# Fitting a Nanobody to the Helices and Strands of D-Ribose Pyranase

A surface that mixes charged and hydrophobic groups poses a chemical dilemma. Covering its hydrocarbon is favorable, but covering its charges strips away water that the binder must make up for. The site considered here, on D-ribose pyranase from Bacillales, posed this problem with glutamates lying among aliphatic and aromatic side chains. All structures and binding outcomes described here were computed rather than measured.

Target sequence: MKKAGILHPEMSHLVASLGHTDYVVLGDKGYPVPDHTKRIDLGITEDLPTVLQVLKVIETEFTIDRMIVTEEMLDISPERYKVLQQSYPNILFEKVTHQEFKELTNHSKGIIKTGDTCPYANMIIVSG

Starting nanobody (VHH) sequence: EVQLVESGGGLVQAGGSLRLSCAASGFTSSKNLNGWYRQAPGKQRVVVASIFGNGNTYYANSVKGRFTISRDNAKNTVYLQMNSLKPEDTAVYYCARRDLIGHRLISSWGQGTQVTVSS

The predicted pose of the binder on its target:
Amino acid sequence: MKKAGILHPEMSHLVASLGHTDYVVLGDKGYPVPDHTKRIDLGITEDLPTVLQVLKVIETEFTIDRMIVTEEMLDISPERYKVLQQSYPNILFEKVTHQEFKELTNHSKGIIKTGDTCPYANMIIVSG
Amino acid sequence: EVQLVESGGGLVQAGGSLRLSCAASGFTSSKNLNGWYRQAPGKQRVVVASIFGNGNTYYANSVKGRFTISRDNAKNTVYLQMNSLKPEDTAVYYCARRDLIGHRLISSWGQGTQVTVSS
């Protein structure tokens, strides 16, 4: 029996399959998922789970090289960005536009969809 | 590994023009995103313009209509044409490239080139 870590079978498999420089998307409630991209729906209801809660679960499972967020997160949801920086002070944060973020999603290893209602809460986690 | 070399920065009078170049060498992919970023003293590095593999472009509102990003695929070079320059455009300009290979993301940055616009 698995004692701890990721208990969700598909999420556990996705995270375990990440090689060096592979990346996954953590999507907020409203984030559109491309038809051809692997999708794991975790959202139960609004803010359950949030992107932050999912990130906290996966952060211990592999080495994070960097996180990618959007310029729109910094502009519209600066409090979320502050929380991320404070929680992960030693992680490199890269910024892209939301349009660039959507293009990157098309080539990700998968998308974990959450119930997060924070505007532009989406982020990319790049494996080390 | 991709190496990026910027050129074309310098000192220019307000209202003038500069053209920045970013030459890429090493392994590259056909699916990539290229961008120009800038960082003024004491400020965060912010996106200025981006060009996608399909040719779509993005411009920050502060530069829209004055700056043009373009790409020469044969030379693996991305350009930023900067017209009608203002003192507030003064910054170190960095090129960035993100190569997409399968599910992998490889990010590369140039060393930066100084642009100074005098009033």

Residues were numbered sequentially along each chain, not by an antibody scheme. The binder's CDR1 and CDR2 loops faced the target helix bearing Glu100, Glu103 and His107, while CDR3 reached both that helix and the strands bearing Thr21, Tyr23 and Glu94. Each mutant was made from the running best, initially the starting design, and compared with it.

## CDR3 along the target's strands

Against the target, the S107R form was predicted to perform worse than the running best. Binder Ser107 had hydrogen-bonded to target Glu94. Arginine could in principle pair with that acid, but the mutant could not be placed reliably. Its length, or repulsion from nearby target Arg66, may have been the obstacle.

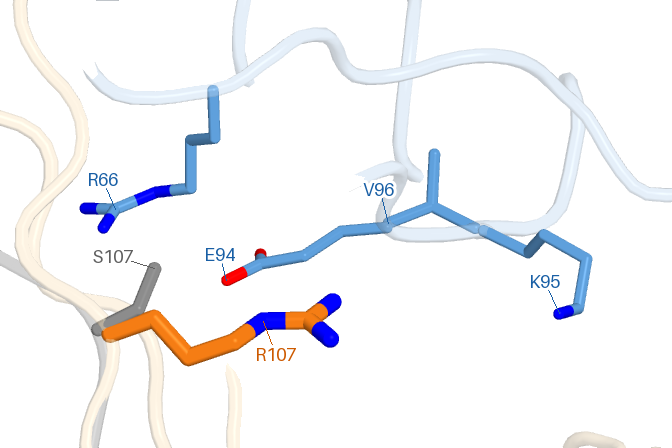
S107R overlaid on the earlier pose, with the old side chain gray, the new one orange, and target Arg66, Glu94, Lys95 and Val96 blue. The close-ups each come from a single predicted structure, whose polar contacts are dashed; the description keeps to bonds found in a majority of the models.

The predicted effect of H103N on affinity was detrimental. Binder His103 had hydrogen-bonded to the backbone of target His107 and Ser108 and rested against Ser108 and Lys109. The mutant's pose was uncertain, but a short amide plausibly lacked the ring's reach and surface.

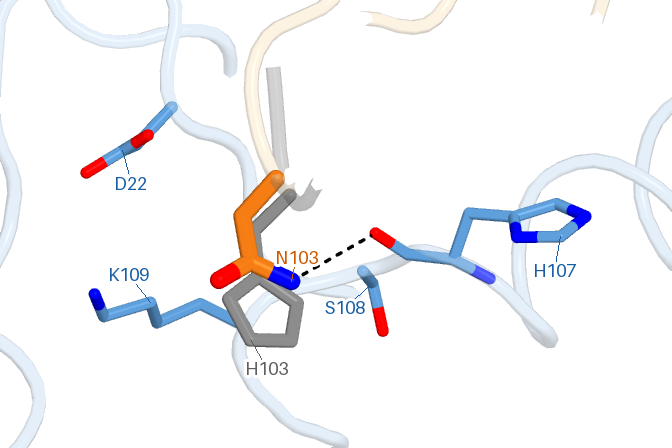
H103N beside target Asp22, His107, Ser108 and Lys109.

What G102S did to modelled binding was weaken it. Binder Gly102 had only grazed target His107, and no dependable pose emerged with serine, so the contacts did not explain the loss. Glycine may have permitted a loop shape that serine disfavored.

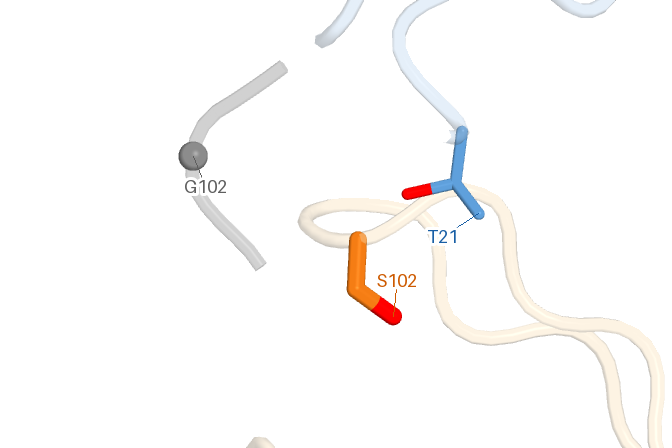
G102S superimposed on the earlier pose, near target Thr21.

R104N yielded a binder expected to grip the target less firmly than the running best. Binder Arg104 had lain against target Thr21 and hydrogen-bonded to it. Asparagine was perhaps too short to do both, although its placement remained unresolved.

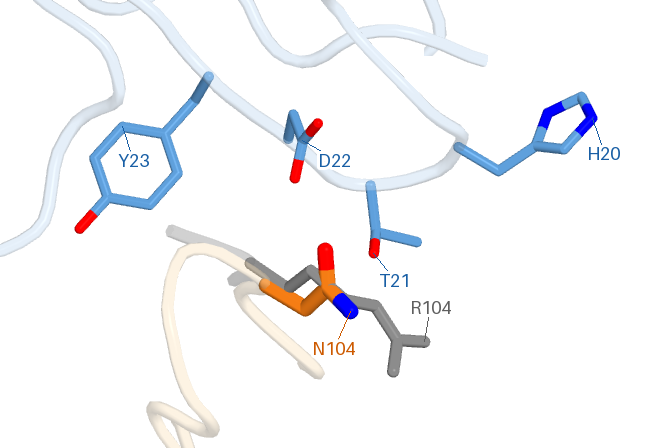
R104N with target His20, Thr21, Asp22 and Tyr23.

## The acidic helix and its neighboring strands

The takeaway for F52N was that predicted binding deteriorated. In the binder's CDR2, Phe52 had covered target Gln99 and Glu100, whose methylene groups offer nonpolar surface beneath their polar tips. The mutant gave no trustworthy pose, but a small amide probably covered that surface poorly.

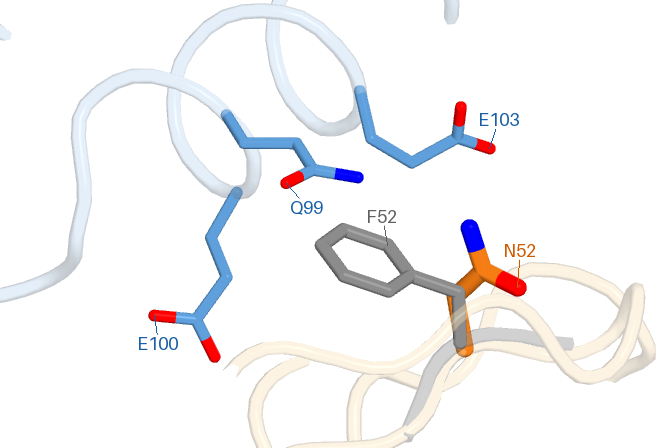
F52N laid over the earlier pose, with target Gln99, Glu100 and Glu103.

In models of the complex, the L105W mutant bound far less favorably than the running best. In CDR3, binder Leu105 had nestled against target Tyr23 while its backbone hydrogen-bonded to that of target Thr21. The new arrangement was uncertain, but a bulky indole may have forced those backbones apart.

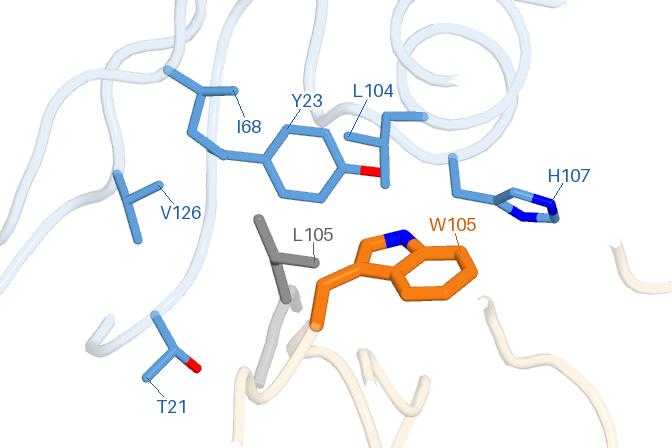
L105W overlaid on the earlier pose, among target Thr21, Tyr23, Ile68, Leu104, His107 and Val126.

The F52H form was predicted to perform worse against the target than the running best. Histidine kept a ring where binder Phe52 had met target Gln99 and Glu100, yet no clear binding geometry resulted. Together with asparagine, it suggested that polarity was unwelcome here.

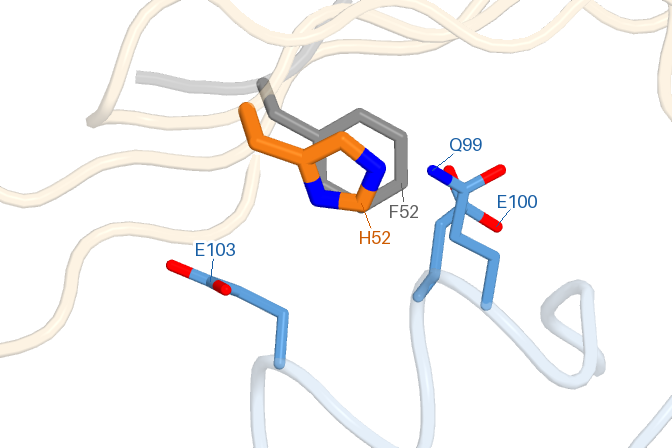
F52H beside target Gln99, Glu100 and Glu103.

The computed effect of L33D on affinity was severely detrimental. In CDR1, binder Leu33 had leaned on target Glu100 and Glu103. Although the mutant could not be positioned with confidence, bringing a carboxylate up to these acids probably added repulsion while removing nonpolar contact.

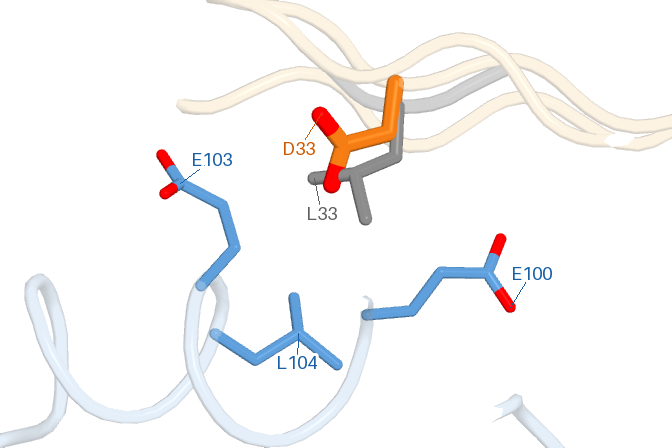
L33D superimposed on the earlier pose, facing target Glu100, Glu103 and Leu104.

What S50D did to predicted binding was weaken it. In CDR2, binder Ser50 had touched target Glu100 and hydrogen-bonded to it. Ionized aspartate cannot donate that bond and repels glutamate, a likely explanation in the absence of a reliable mutant structure.

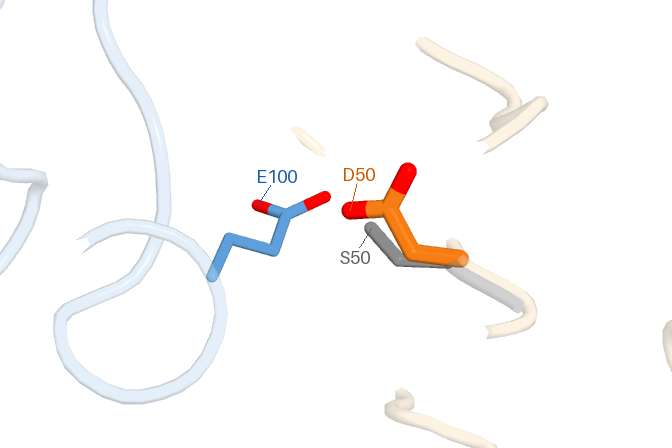
S50D laid over the earlier pose, next to target Glu100.

R98Y gave a binder expected to hold the target less firmly than the running best. In CDR3, binder Arg98 had formed a salt bridge with target Glu94. Where tyrosine settled was unclear, but losing the charge pair probably contributed.

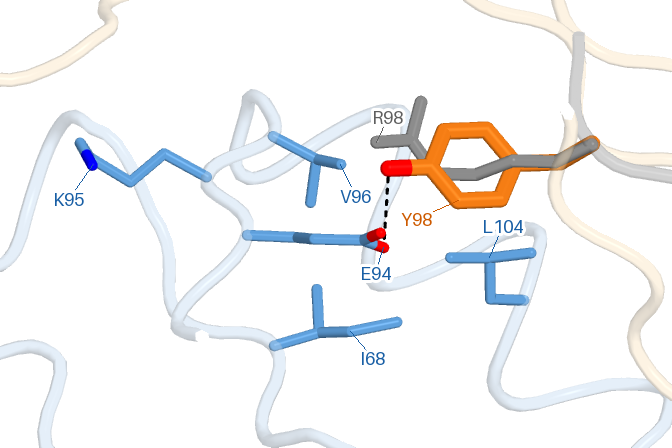
R98Y with target Ile68, Glu94, Lys95, Val96 and Leu104.

For K31I, the takeaway was that computed binding deteriorated. In CDR1, binder Lys31 had rested on target His107, and the mutant had no well-defined pose. Lysine's flexible reach, or its positive charge near an acidic helix, may have mattered.

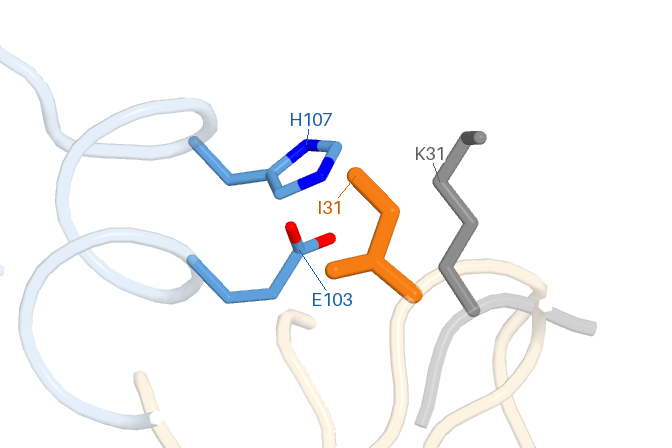
K31I overlaid on the earlier pose, near target Glu103 and His107.

When modelled with the target, the L105H mutant bound less favorably than the running best. Its geometry was too uncertain to show whether binder Leu105's contact with target Tyr23, or its backbone bond to target Thr21, survived. Like tryptophan, histidine is flat and rigid, and may have fitted poorly in space suited to leucine.

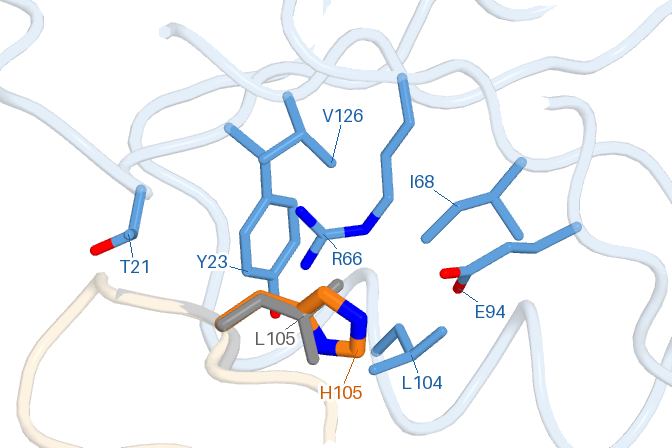
L105H among target Thr21, Tyr23, Arg66, Ile68, Glu94, Leu104 and Val126.

## CDR3 between helix and strand

Against the target, the L100I form was predicted to perform far better than the running best, and the swap was carried forward. Binder Leu100 had touched target Tyr23, Leu104 and His107, whereas Ile100 kept Leu104 and His107 but gave up Tyr23. Elsewhere, binder Arg98 gained contact with target Val96, binder Arg104 with target Asp22, and binder Leu105 with target Leu104. Isoleucine branches closer to the backbone than leucine does, so the benefit plausibly came from reseating the loop as a whole.

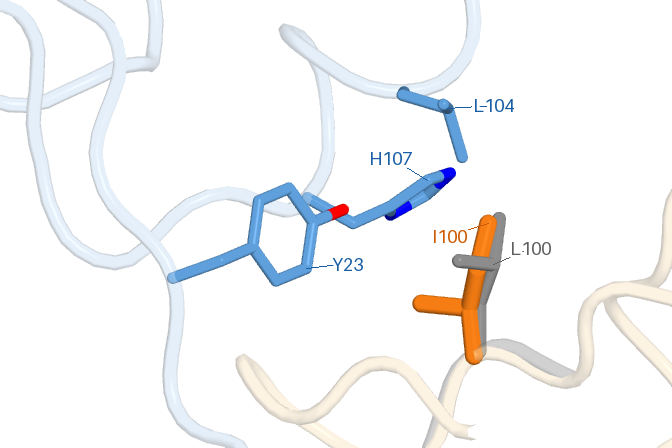
L100I with target Tyr23, Leu104 and His107.

The expected effect of H103R on affinity was strongly detrimental. In the running best, binder His103 shared a backbone-to-backbone hydrogen bond with target Tyr23, besides bonding to the backbone of target His107 and Ser108. Arginine still lay against target Ser108 and Lys109 but lost all these bonds, and binder Arg104 lost contact with target Asp22. With asparagine also unfavorable, histidine's particular geometry seemed to be what counted.

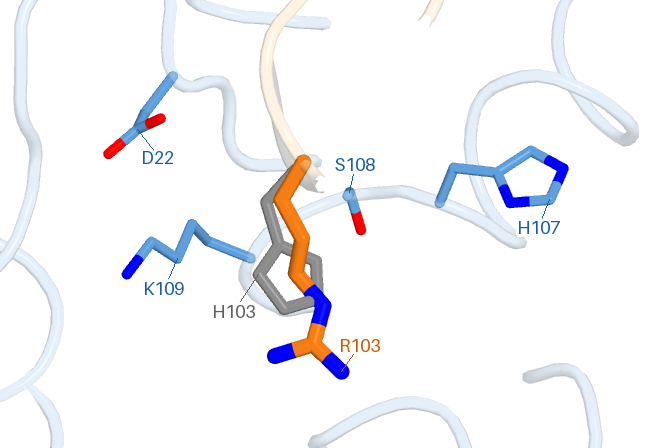
H103R beside target Asp22, His107, Ser108 and Lys109.

What L105G did to modelled binding was weaken it sharply. Binder Leu105 had sat against target Tyr23 and Leu104, with its backbone hydrogen-bonded to target Thr21 and Arg66. No convincing pose was found with glycine, which presumably left a cavity and loosened the backbone. Removing the side chain thus fared poorly, as substituting rings had.

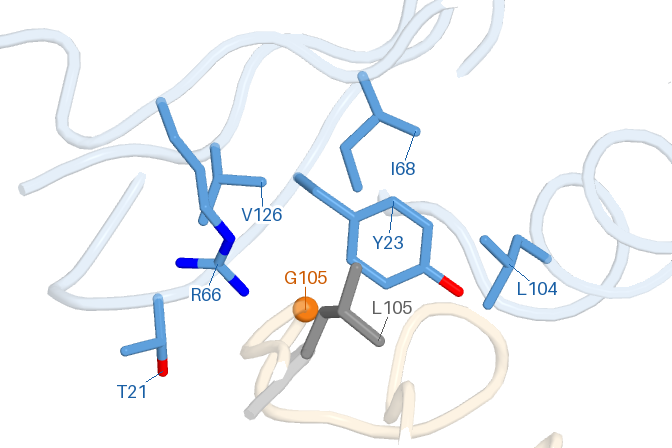
L105G superimposed on the earlier pose, among target Thr21, Tyr23, Arg66, Ile68, Leu104 and Val126.

## CDR2 and CDR1 around target Glu100

F52L yielded a binder predicted to grip the target more firmly than the running best, and the swap was kept alongside L100I. Binder Leu52 touched target Gln99 and Glu100 just as phenylalanine had, so the contacts alone did not explain the gain. Leucine may have fitted the helix more comfortably while keeping the nonpolar character that asparagine and histidine lacked.

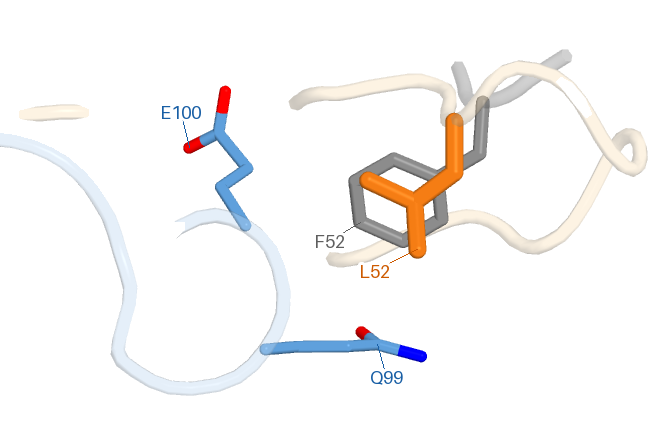
F52L against target Gln99 and Glu100.

The takeaway for L33T was that predicted binding held about steady, and the running best kept its leucine. Binder Leu33 had contacted target Glu100 and Glu103, whereas Thr33 touched only Glu100 but also hydrogen-bonded to it. Binder Ser50 meanwhile lost its contact with that glutamate. The new bond apparently offset the lost packing, a trade that a negatively charged aspartate could not offer.

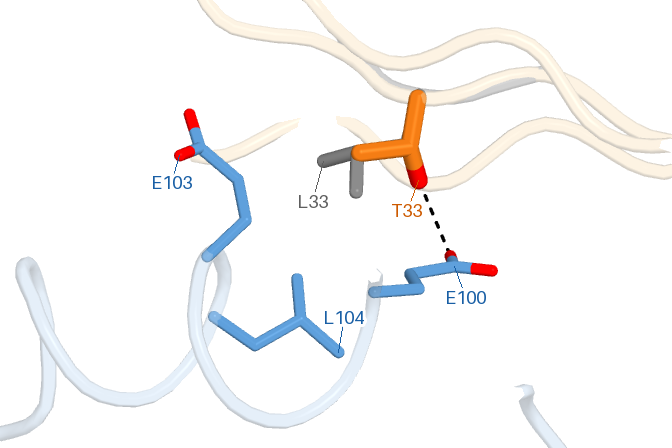
L33T with target Glu100, Glu103 and Leu104.

## The whole interface

The best design overall was L100I/F52L, predicted to bind far better than the start, with a confidently modelled interface.

Final sequence: EVQLVESGGGLVQAGGSLRLSCAASGFTSSKNLNGWYRQAPGKQRVVVASILGNGNTYYANSVKGRFTISRDNAKNTVYLQMNSLKPEDTAVYYCARRDIIGHRLISSWGQGTQVTVSS

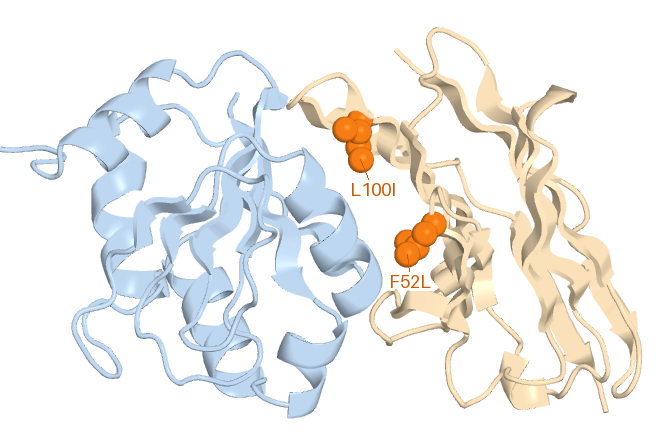
The whole final complex, with the target pale blue, the binder pale orange, and the changed side chains, Leu52 and Ile100, as orange spheres.

The predictions favored a CDR3 with branched aliphatic side chains: binder Ile100 against target Leu104 and His107, and binder Leu105 against target Tyr23 and Leu104. Around these they favored specific polar partners, with binder His103 bonding to the target's backbone, binder Arg104 to target Thr21, and binder Arg98 and Ser107 to target Glu94. Glycine was preferred to serine at binder position 102.

Along the acidic helix, the models favored leucine at binder position 52, leucine or threonine at 33, serine at 50 and lysine at 31. Binder Tyr37, Arg45, Val47, Tyr58 and Ile106 also touched the target, but their preferences went untested.

The predictions argued against acids at binder positions 33 and 50, polar replacements at 52, and rings or glycine at 105. They also disfavored arginine at 103 and 107, so the site's glutamates were no reason to add positive charge without regard to fit.